User: How does this minibinder sit on its target, the putative type IV secretion lipoprotein VirB7 from Sphingomonas?

Starting design: DELEEEVEREIRRLARRHGFEVDVEFRAEGDRIELVLRYVDLRTGERAIRRLRMRRAFFEQNAEELVASFVSKKGYRKALRALRREVNQ

Target: MKRSLLALPIAAMLAGCLSTPPPPPAPYRAIGTEPFWNLLIDEHHITFTQMDGQPVQQPTPRPINGIAGEIYQTPRIHVNIVHSRSCSDGMSDRVYPDTVQVDVDGRRFNGCGGL

The two are predicted to dock like this:
Amino acid sequence: MKRSLLALPIAAMLAGCLSTPPPPPAPYRAIGTEPFWNLLIDEHHITFTQMDGQPVQQPTPRPINGIAGEIYQTPRIHVNIVHSRSCSDGMSDRVYPDTVQVDVDGRRFNGCGGL
Amino acid sequence: DELEEEVEREIRRLARRHGFEVDVEFRAEGDRIELVLRYVDLRTGERAIRRLRMRRAFFEQNAEELVASFVSKKGYRKALRALRREVNQ
């Protein structure tokens, strides 16, 4: 059922050194543990997932940048990222650089992000 | 399931470093999965149970974060608090 993808030659794709556009940034990830949820922001979509229920996906808007972080606003998802330099998810021993709040369909979710 | 076996192995390995054992039971429920985590504090012998239900896709997408949460002392303390609330009702 699944097809194997052929690898592309890397050298051909990296030929231009003066005109090559920068690579797209890596996706941004955030997580919460009370309850468990995950947020992914890439160039095209903000995707919110929970342990149970359907994912919510919205087109990625231009962020609102501030001194302390970024805000993404869409009709169903509002993301507030604060570069707090230290965030605990309240469950694991990981330390995240960002504190993240997500509002999804009028419900508030709190967590951490940036790893 | 390959991922379930890997998760179980990592949980057991990492939990011992923090002074407890964790046994994980996986129960398939269609497109959902239930995880039953049974903790034993190796220093005191105290036991705790935590139950989580989630979509299988969520488990697969977040396995690393879930493992990190399950093997932490904070995760164990939350399981103990949940059990104590049930007993005290």

Reply: It has no reliable placement. All structures and outcomes here are computed predictions, with no binding measurements behind them. Each mutant is built on and compared with the best design so far, called the template. Mutations are always in the binder.

User: How would you characterise the impact of phenylalanine 58 to isoleucine on the bound state?

Reply: Phe58, in helix 2, has no assignable contacts. The bound state is predicted to be destabilised. The mutant's placement is also uncertain, so contacts offer no explanation.

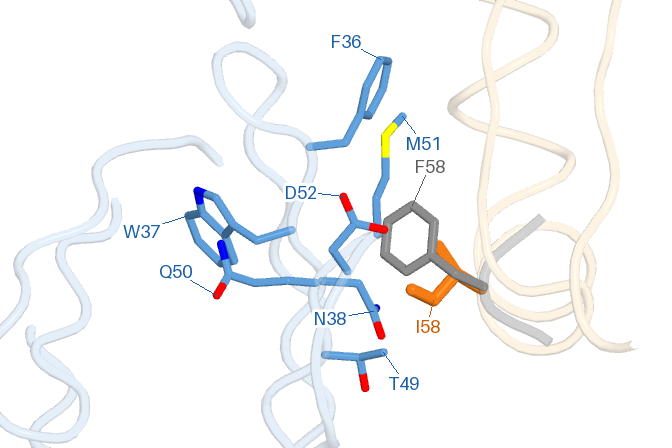
Phenylalanine 58 to isoleucine, with the old side chain gray, the new one orange, and target residues including Phe36, Trp37 and Met51 blue. Dashes in these pictures mark polar contacts in a single prediction; only those that persist from model to model count as bonds in the text.

User: What consequence does arginine 55 to lysine have for binding?

Reply: Arg55, in strand 3, has no defined partner. Predicted binding is essentially unchanged, so the template stays. Lys55 forms a hydrogen bond with target Met51, but between backbones, which needs no particular side chain.

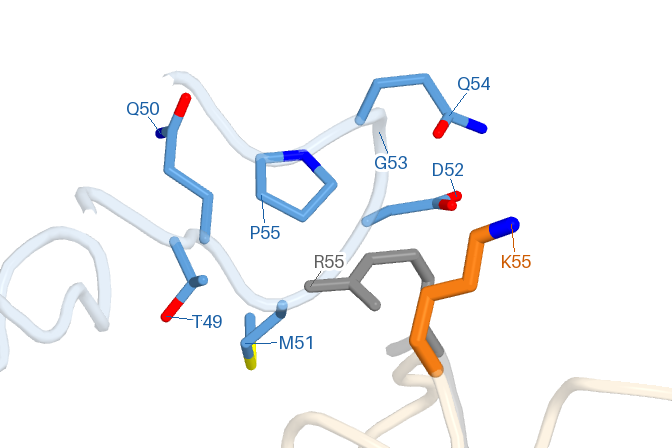
Arginine 55 to lysine, beside target residues Thr49 to Pro55.

User: Does arginine 50 to glutamate with asparagine 62 to lysine leave binding unchanged?

Reply: These lie in strand 3 and helix 2, their contacts unresolved. Predicted binding goes down. Both mutations alter charge, but without a dependable placement the cause is unclear.

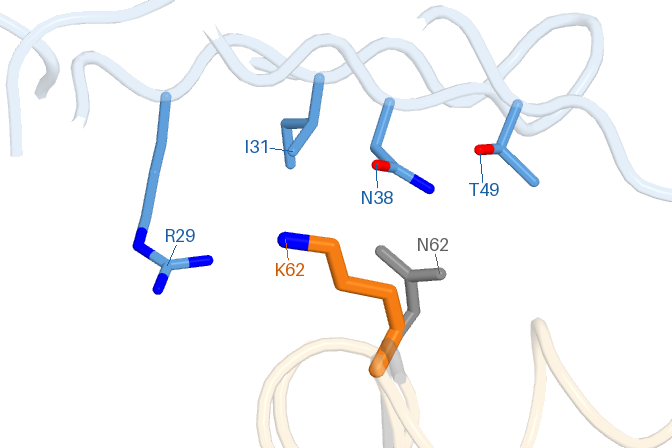
Asparagine 62 to lysine, near target Arg29, Ile31, Asn38 and Thr49.

User: My colleague thinks phenylalanine 70 to isoleucine binds more poorly than the template. Is that true?

Reply: Phe70 is in helix 2, with no established partner. Your colleague is right, according to the prediction. This mutant also fails to settle on the target, leaving the loss unexplained.

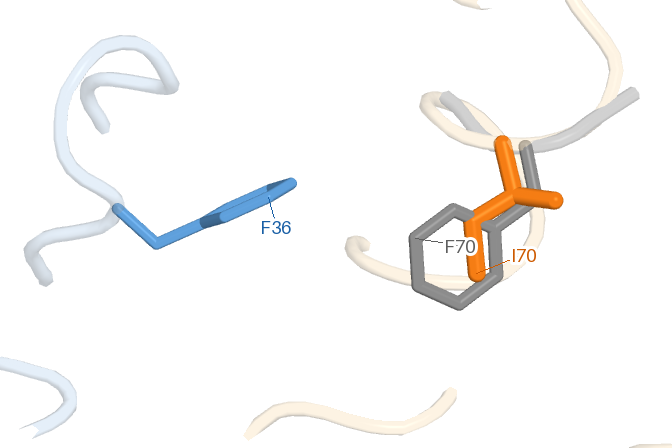
Phenylalanine 70 to isoleucine, with target Phe36.

User: Does serine 69 to alanine with lysine 73 to arginine make a stronger or weaker binder?

Reply: Neither Ser69 in helix 2 nor Lys73 in helix 3 has defined contacts. The mutant is predicted to be far stronger and becomes the template. Ala69 rests against target Met91, while Arg73 finds no lasting partner. A methyl group plausibly suits nonpolar methionine better than a hydroxyl does, though the two mutations are not separated.

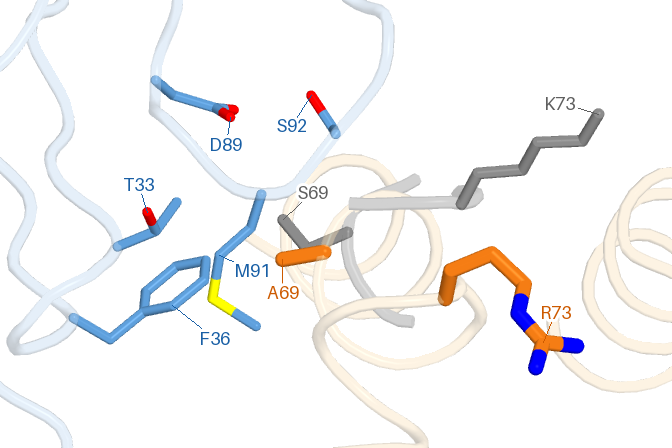
Serine 69 to alanine and lysine 73 to arginine, with target residues including Thr33, Phe36 and Met91.

User: How do glutamate 8 to arginine and arginine 55 to lysine together affect the bound state?

Reply: Glu8, in helix 1, has no persistent contact, and Arg55 grazes target Met51, Gly53, Gln54 and Pro55. The modelled bound state is stabilised, and both mutations are kept. Arg8 stays out of contact, Lys55 only brushes Met51, and binder Glu65 shifts from target Phe36 to Leu115. These small changes do not reveal which mutation helps.

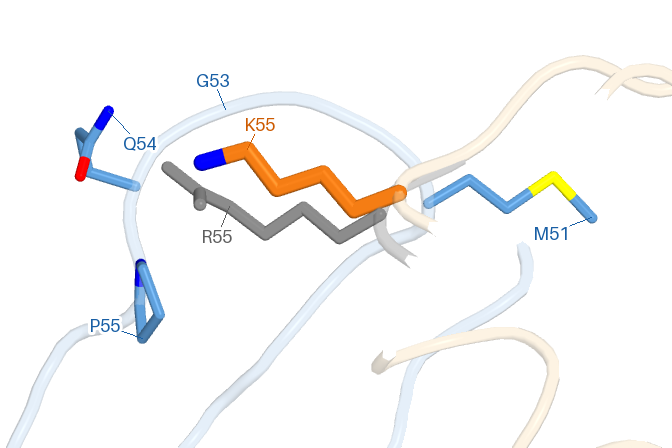
Arginine 55 to lysine, near target Met51, Gly53, Gln54 and Pro55.

User: What does valine 71 to threonine do to binding?

Reply: Val71 is a loop residue without a regular target partner. Predicted binding becomes much weaker. Thr71 has no partner either, but binder Gln61 loses its backbone hydrogen bond to target Arg29, and binder Glu64 its salt bridge with target Arg94, despite new packing elsewhere. A polar group may unsettle the loop and shift helix 2.

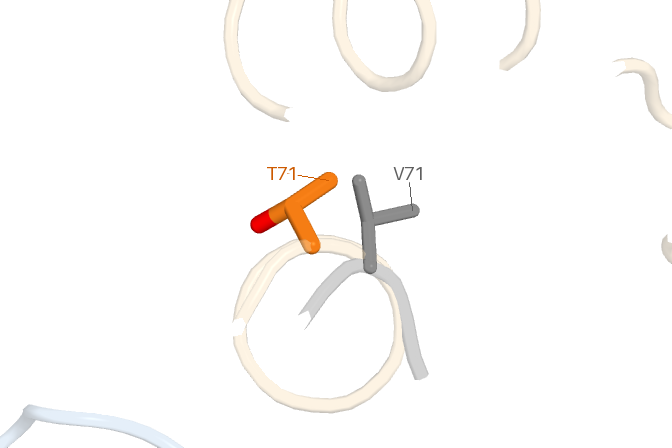
Valine 71 to threonine, with no target residue close enough to draw.

User: Does glutamate 10 to arginine leave binding unchanged?

Reply: Glu10, in helix 1, makes no sustained target contact, yet computed binding falls sharply. Arg10 makes none either, and the same links to target Arg29 and Arg94 disappear. The charge reversal presumably acts indirectly.

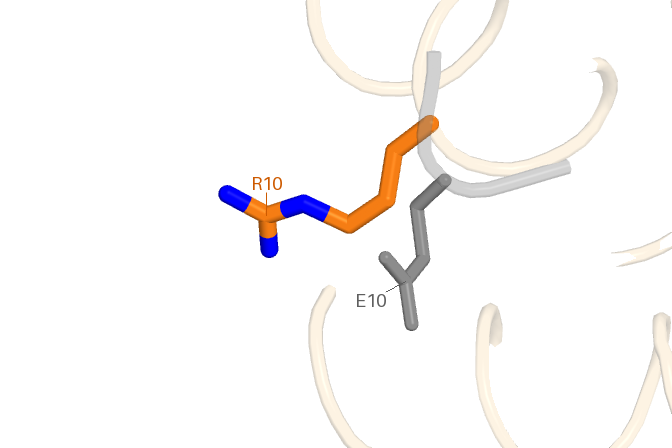
Glutamate 10 to arginine, with no target residue nearby.

User: Is my colleague right that alanine 69 to serine with tyrosine 76 to arginine binds more poorly?

Reply: Ala69 lies against target Thr33 and Met91, while Tyr76, in helix 3, has no stable contact. Yes, predicted binding is far poorer, and the binder loses its defined placement. Restoring the hydroxyl may spoil the packing, but Arg76 could also contribute.

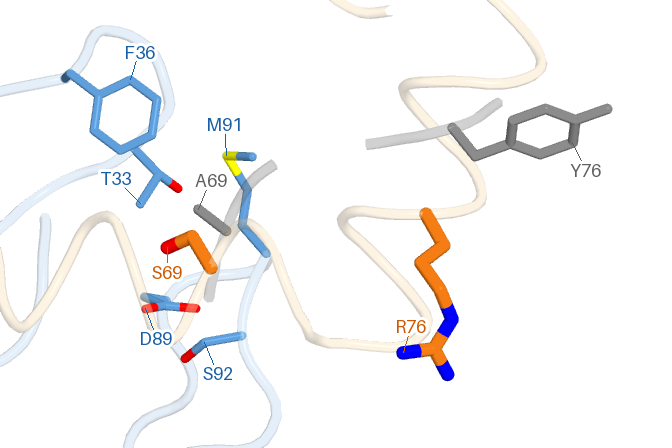
Alanine 69 to serine and tyrosine 76 to arginine, with target residues including Thr33, Phe36 and Met91.

User: Is arginine 8 to glutamate with alanine 69 to serine stronger or weaker than the template?

Reply: Of the old pair, only Ala69 consistently touches the target, at Thr33 and Met91. The mutant is expected to be much weaker. Ser69 meets target Phe36 and Met91, while helix 2 loses contacts with target Arg29 and Leu115. Serine may reseat the helix, although position 8 changes too.

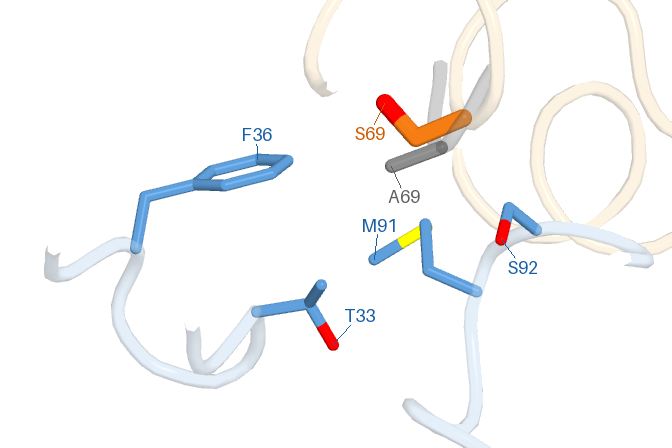
Alanine 69 to serine, among target Thr33, Phe36, Met91 and Ser92.

User: How would you characterise the bound state after glutamate 29 to arginine with alanine 69 to serine?

Reply: Binder Glu29, in strand 1, lacks a target partner, and Ala69 again starts on target Thr33 and Met91. The bound state is greatly destabilised in the prediction. The new arginine finds no partner, and Ser69 again meets target Phe36 and Met91. Large losses with three different companion mutations suggest that serine is the problem, though it is not tested alone.

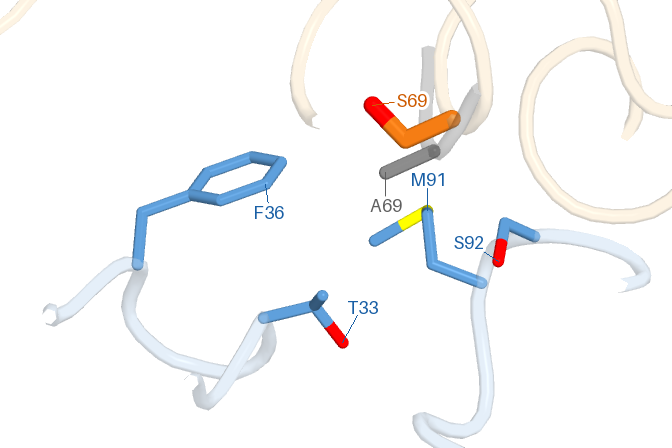
Alanine 69 to serine, beside target Thr33, Phe36, Met91 and Ser92.

User: What consequence does phenylalanine 70 to leucine have?

Reply: Phe70 leans on target Met91. Predicted binding becomes stronger, and this mutant is the new template. Leu70 and binder Ala69 now contact target Phe36, and binder Phe58 reaches target Trp37. Leucine may simply fit better beside Phe36. Isoleucine fares poorly here in the starting design, so branching or background probably matters as well as size.

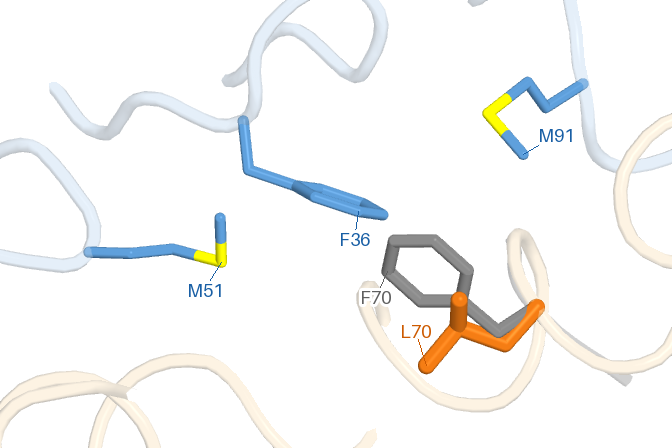
Phenylalanine 70 to leucine, with target Phe36, Met51 and Met91.

User: Is binding unchanged by leucine 70 to phenylalanine with serine 72 to glycine?

Reply: Leu70 touches target Phe36, and Ser72, in the loop, hydrogen-bonds to the backbone of target Met91. No, modelled binding goes down. Phe70 still meets Phe36, but Gly72 merely skims target Met91, Ser92 and Asp93. The missing hydrogen bond, the bulkier ring or both could be responsible.

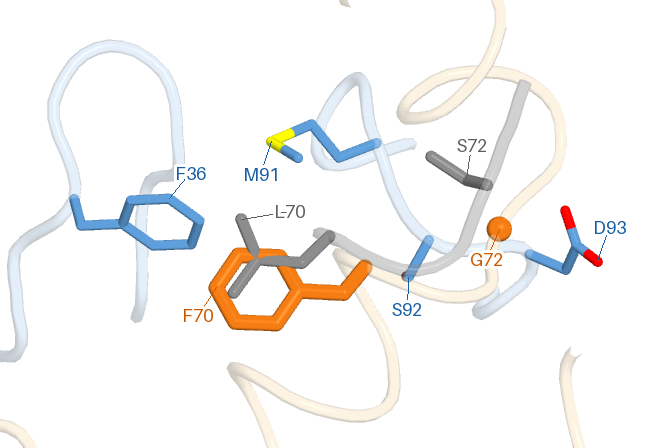
Leucine 70 to phenylalanine and serine 72 to glycine, near target Phe36, Met91, Ser92 and Asp93.

User: My colleague expects poorer binding from histidine 18 to lysine with phenylalanine 20 to leucine. Do you agree?

Reply: His18, in helix 1, just reaches target Asp93, while Phe20, in strand 1, has no firm contact. Yes, predicted binding is much poorer. Lys18 gains a salt bridge with Asp93 and Leu20 remains unengaged, but helix 2 loses contacts with target Arg29, Thr33 and Leu115. The new bridge may pull the binder askew, or leucine may alter its internal packing.

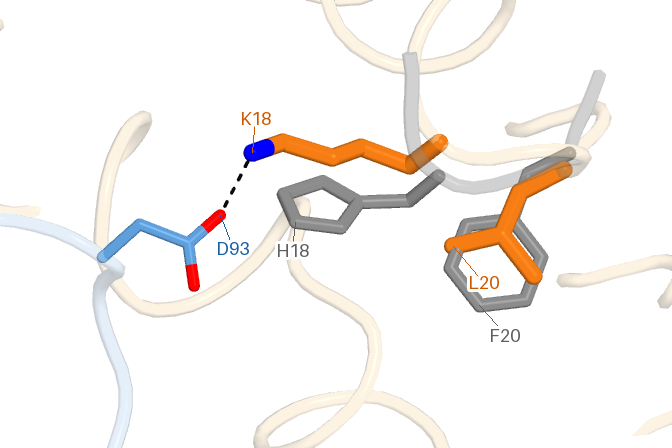
Histidine 18 to lysine and phenylalanine 20 to leucine, with target Asp93.

User: Does lysine 55 to isoleucine with alanine 68 to glutamate give a stronger or weaker binder?

Reply: Lys55 pairs its backbone with that of target Met51, and Ala68, in helix 2, sits against target Arg94. The prediction is far weaker binding. Ile55 keeps the backbone bond and adds packing against target Asp52 and Gly53, while Glu68 forms a salt bridge with Arg94. However, binder Gln61 and Glu65 lose their bonds to target Arg29, so the new contacts may displace more useful ones.

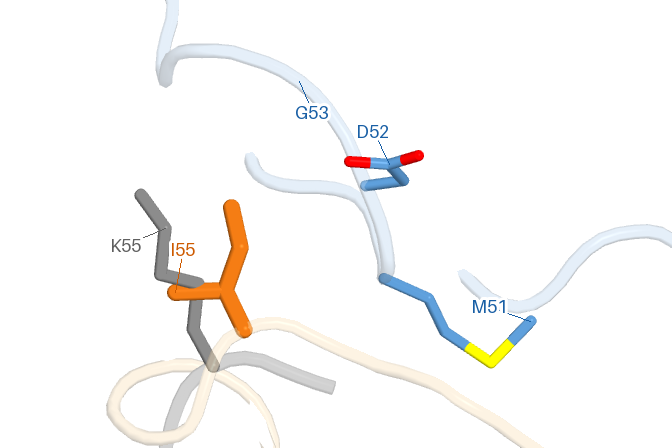
Lysine 55 to isoleucine, beside target Met51, Asp52 and Gly53.

User: What impact do threonine 44 to serine and serine 72 to glycine have on the bound state?

Reply: Thr44, in a loop, has no lasting contact, while Ser72 bonds to the backbone of target Met91. The computed bound state is strongly destabilised. Neither new residue holds the target, and contacts with target Arg29, Arg94 and Leu115 are lost. Removing the Ser72 hydroxyl is a plausible cause, though not isolated here.

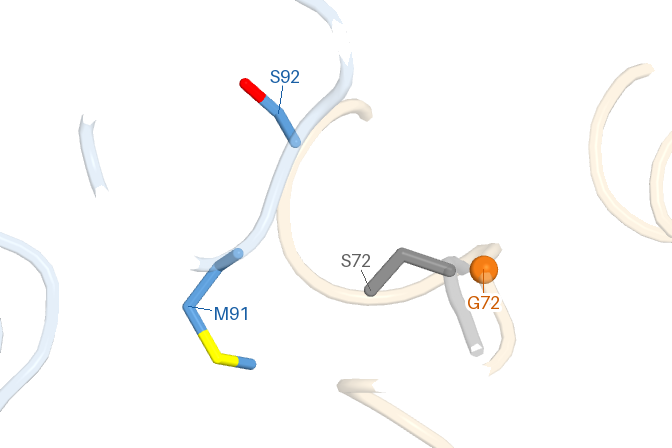
Serine 72 to glycine, near target Met91 and Ser92.

User: What happens to binding with valine 22 to isoleucine and leucine 70 to phenylalanine?

Reply: Val22, in strand 1, has no regular partner, and Leu70 rests on target Phe36. Predicted binding becomes much weaker. Neither replacement keeps a target contact, and binder Glu64 loses its salt bridge with target Arg94. Added bulk at either position may shift helix 2.

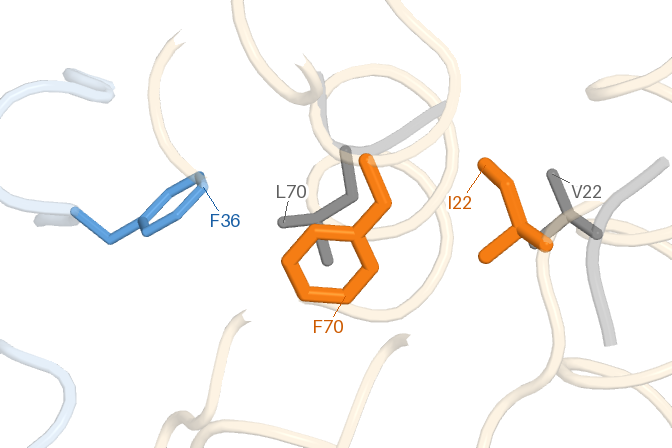
Leucine 70 to phenylalanine and valine 22 to isoleucine, with target Phe36.

User: Does serine 72 to glycine alone leave binding unchanged?

Reply: Ser72 supplies that hydrogen bond to target Met91. No, predicted binding drops steeply. Gly72 only grazes target Met91 to Asp93, and packing on target Met51, Arg94 and Leu115 is reduced, although binder Gly75 gains a backbone bond to Met91. Serine probably anchors a loop that glycine leaves flexible. The loss is milder alongside Phe70, so these effects do not seem additive.

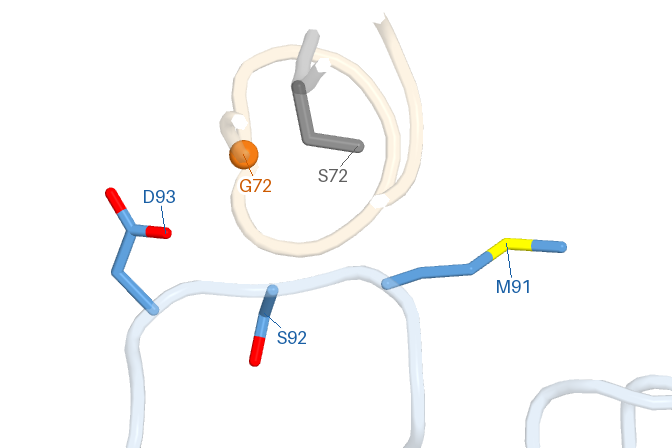
Serine 72 to glycine, beside target Met91, Ser92 and Asp93.

User: Is histidine 18 to lysine with serine 72 to glycine a poorer binder, as my colleague thinks?

Reply: His18 brushes target Asp93, and Ser72 holds the backbone of target Met91. Yes, it is predicted to be far poorer. Lys18 again forms a salt bridge with Asp93, while Gly72 makes only glancing contact. The bridge apparently cannot replace the serine anchor.

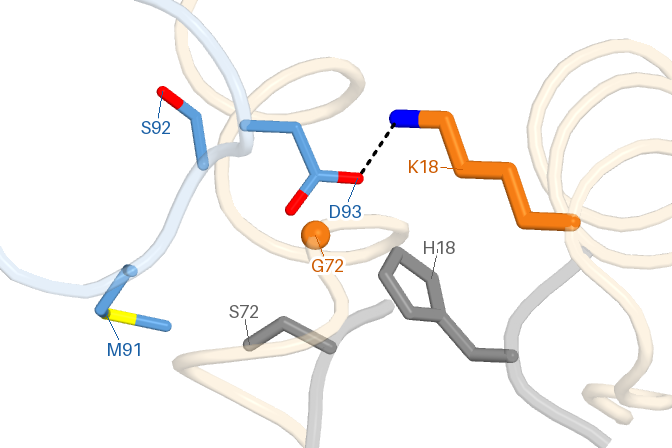
Serine 72 to glycine and histidine 18 to lysine, with target Met91, Ser92 and Asp93.

User: Which design is best overall?

Reply: It carries glutamate 8 to arginine, arginine 55 to lysine, serine 69 to alanine, phenylalanine 70 to leucine and lysine 73 to arginine. It is predicted to bind far better than the start, with a confidently modelled interface.

Final design: DELEEEVRREIRRLARRHGFEVDVEFRAEGDRIELVLRYVDLRTGERAIRRLRMKRAFFEQNAEELVAALVSRKGYRKALRALRREVNQ

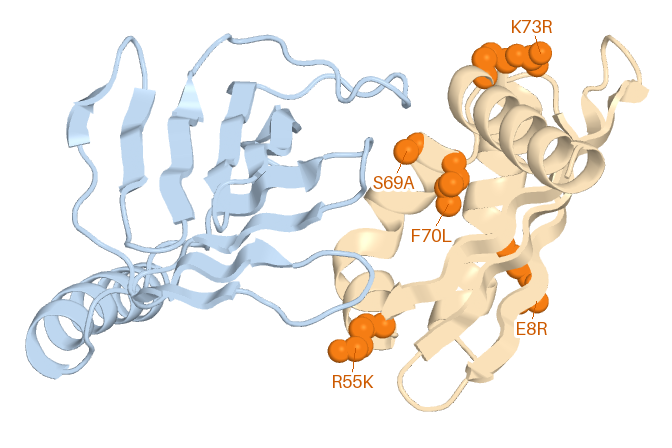
The final complex, with the target pale blue, the binder pale orange and side chains that differ from the start as orange spheres.

User: What does this target want from a binder?

Reply: The predictions favor a nonpolar face on helix 2. Binder Phe58 covers target Phe36, Trp37 and Thr49 to Met51, binder Leu66 and Leu70 meet Phe36, and a small alanine at 69 fits against target Thr33, Phe36 and Met91. Strand 3 holds target Met51 through Leu52, Met54 and the backbone of Lys55.

Around this patch they favor polar partners, most clearly Ser72 bonding to the backbone of target Met91. Binder Gln61 and Asn62 hydrogen-bond to target Arg29 and Asn38 respectively. Acidic Glu64 and Glu65 pair with target Arg94, with Glu65 also reaching Arg29. Basic Lys74 and Lys78 pair with target Glu34, and binder Arg32 with target Asp52, though none of these charged positions is tested by mutation.

The predictions disfavor glycine at 72, threonine at 71, arginine at 10 and probably serine at 69. They prefer leucine to phenylalanine at 70 and, in the starting design, count against isoleucine at 58 or 70. Mutants with extra salt bridges from 18 or 68 also lose out, suggesting that keeping helix 2 seated matters more than adding a contact.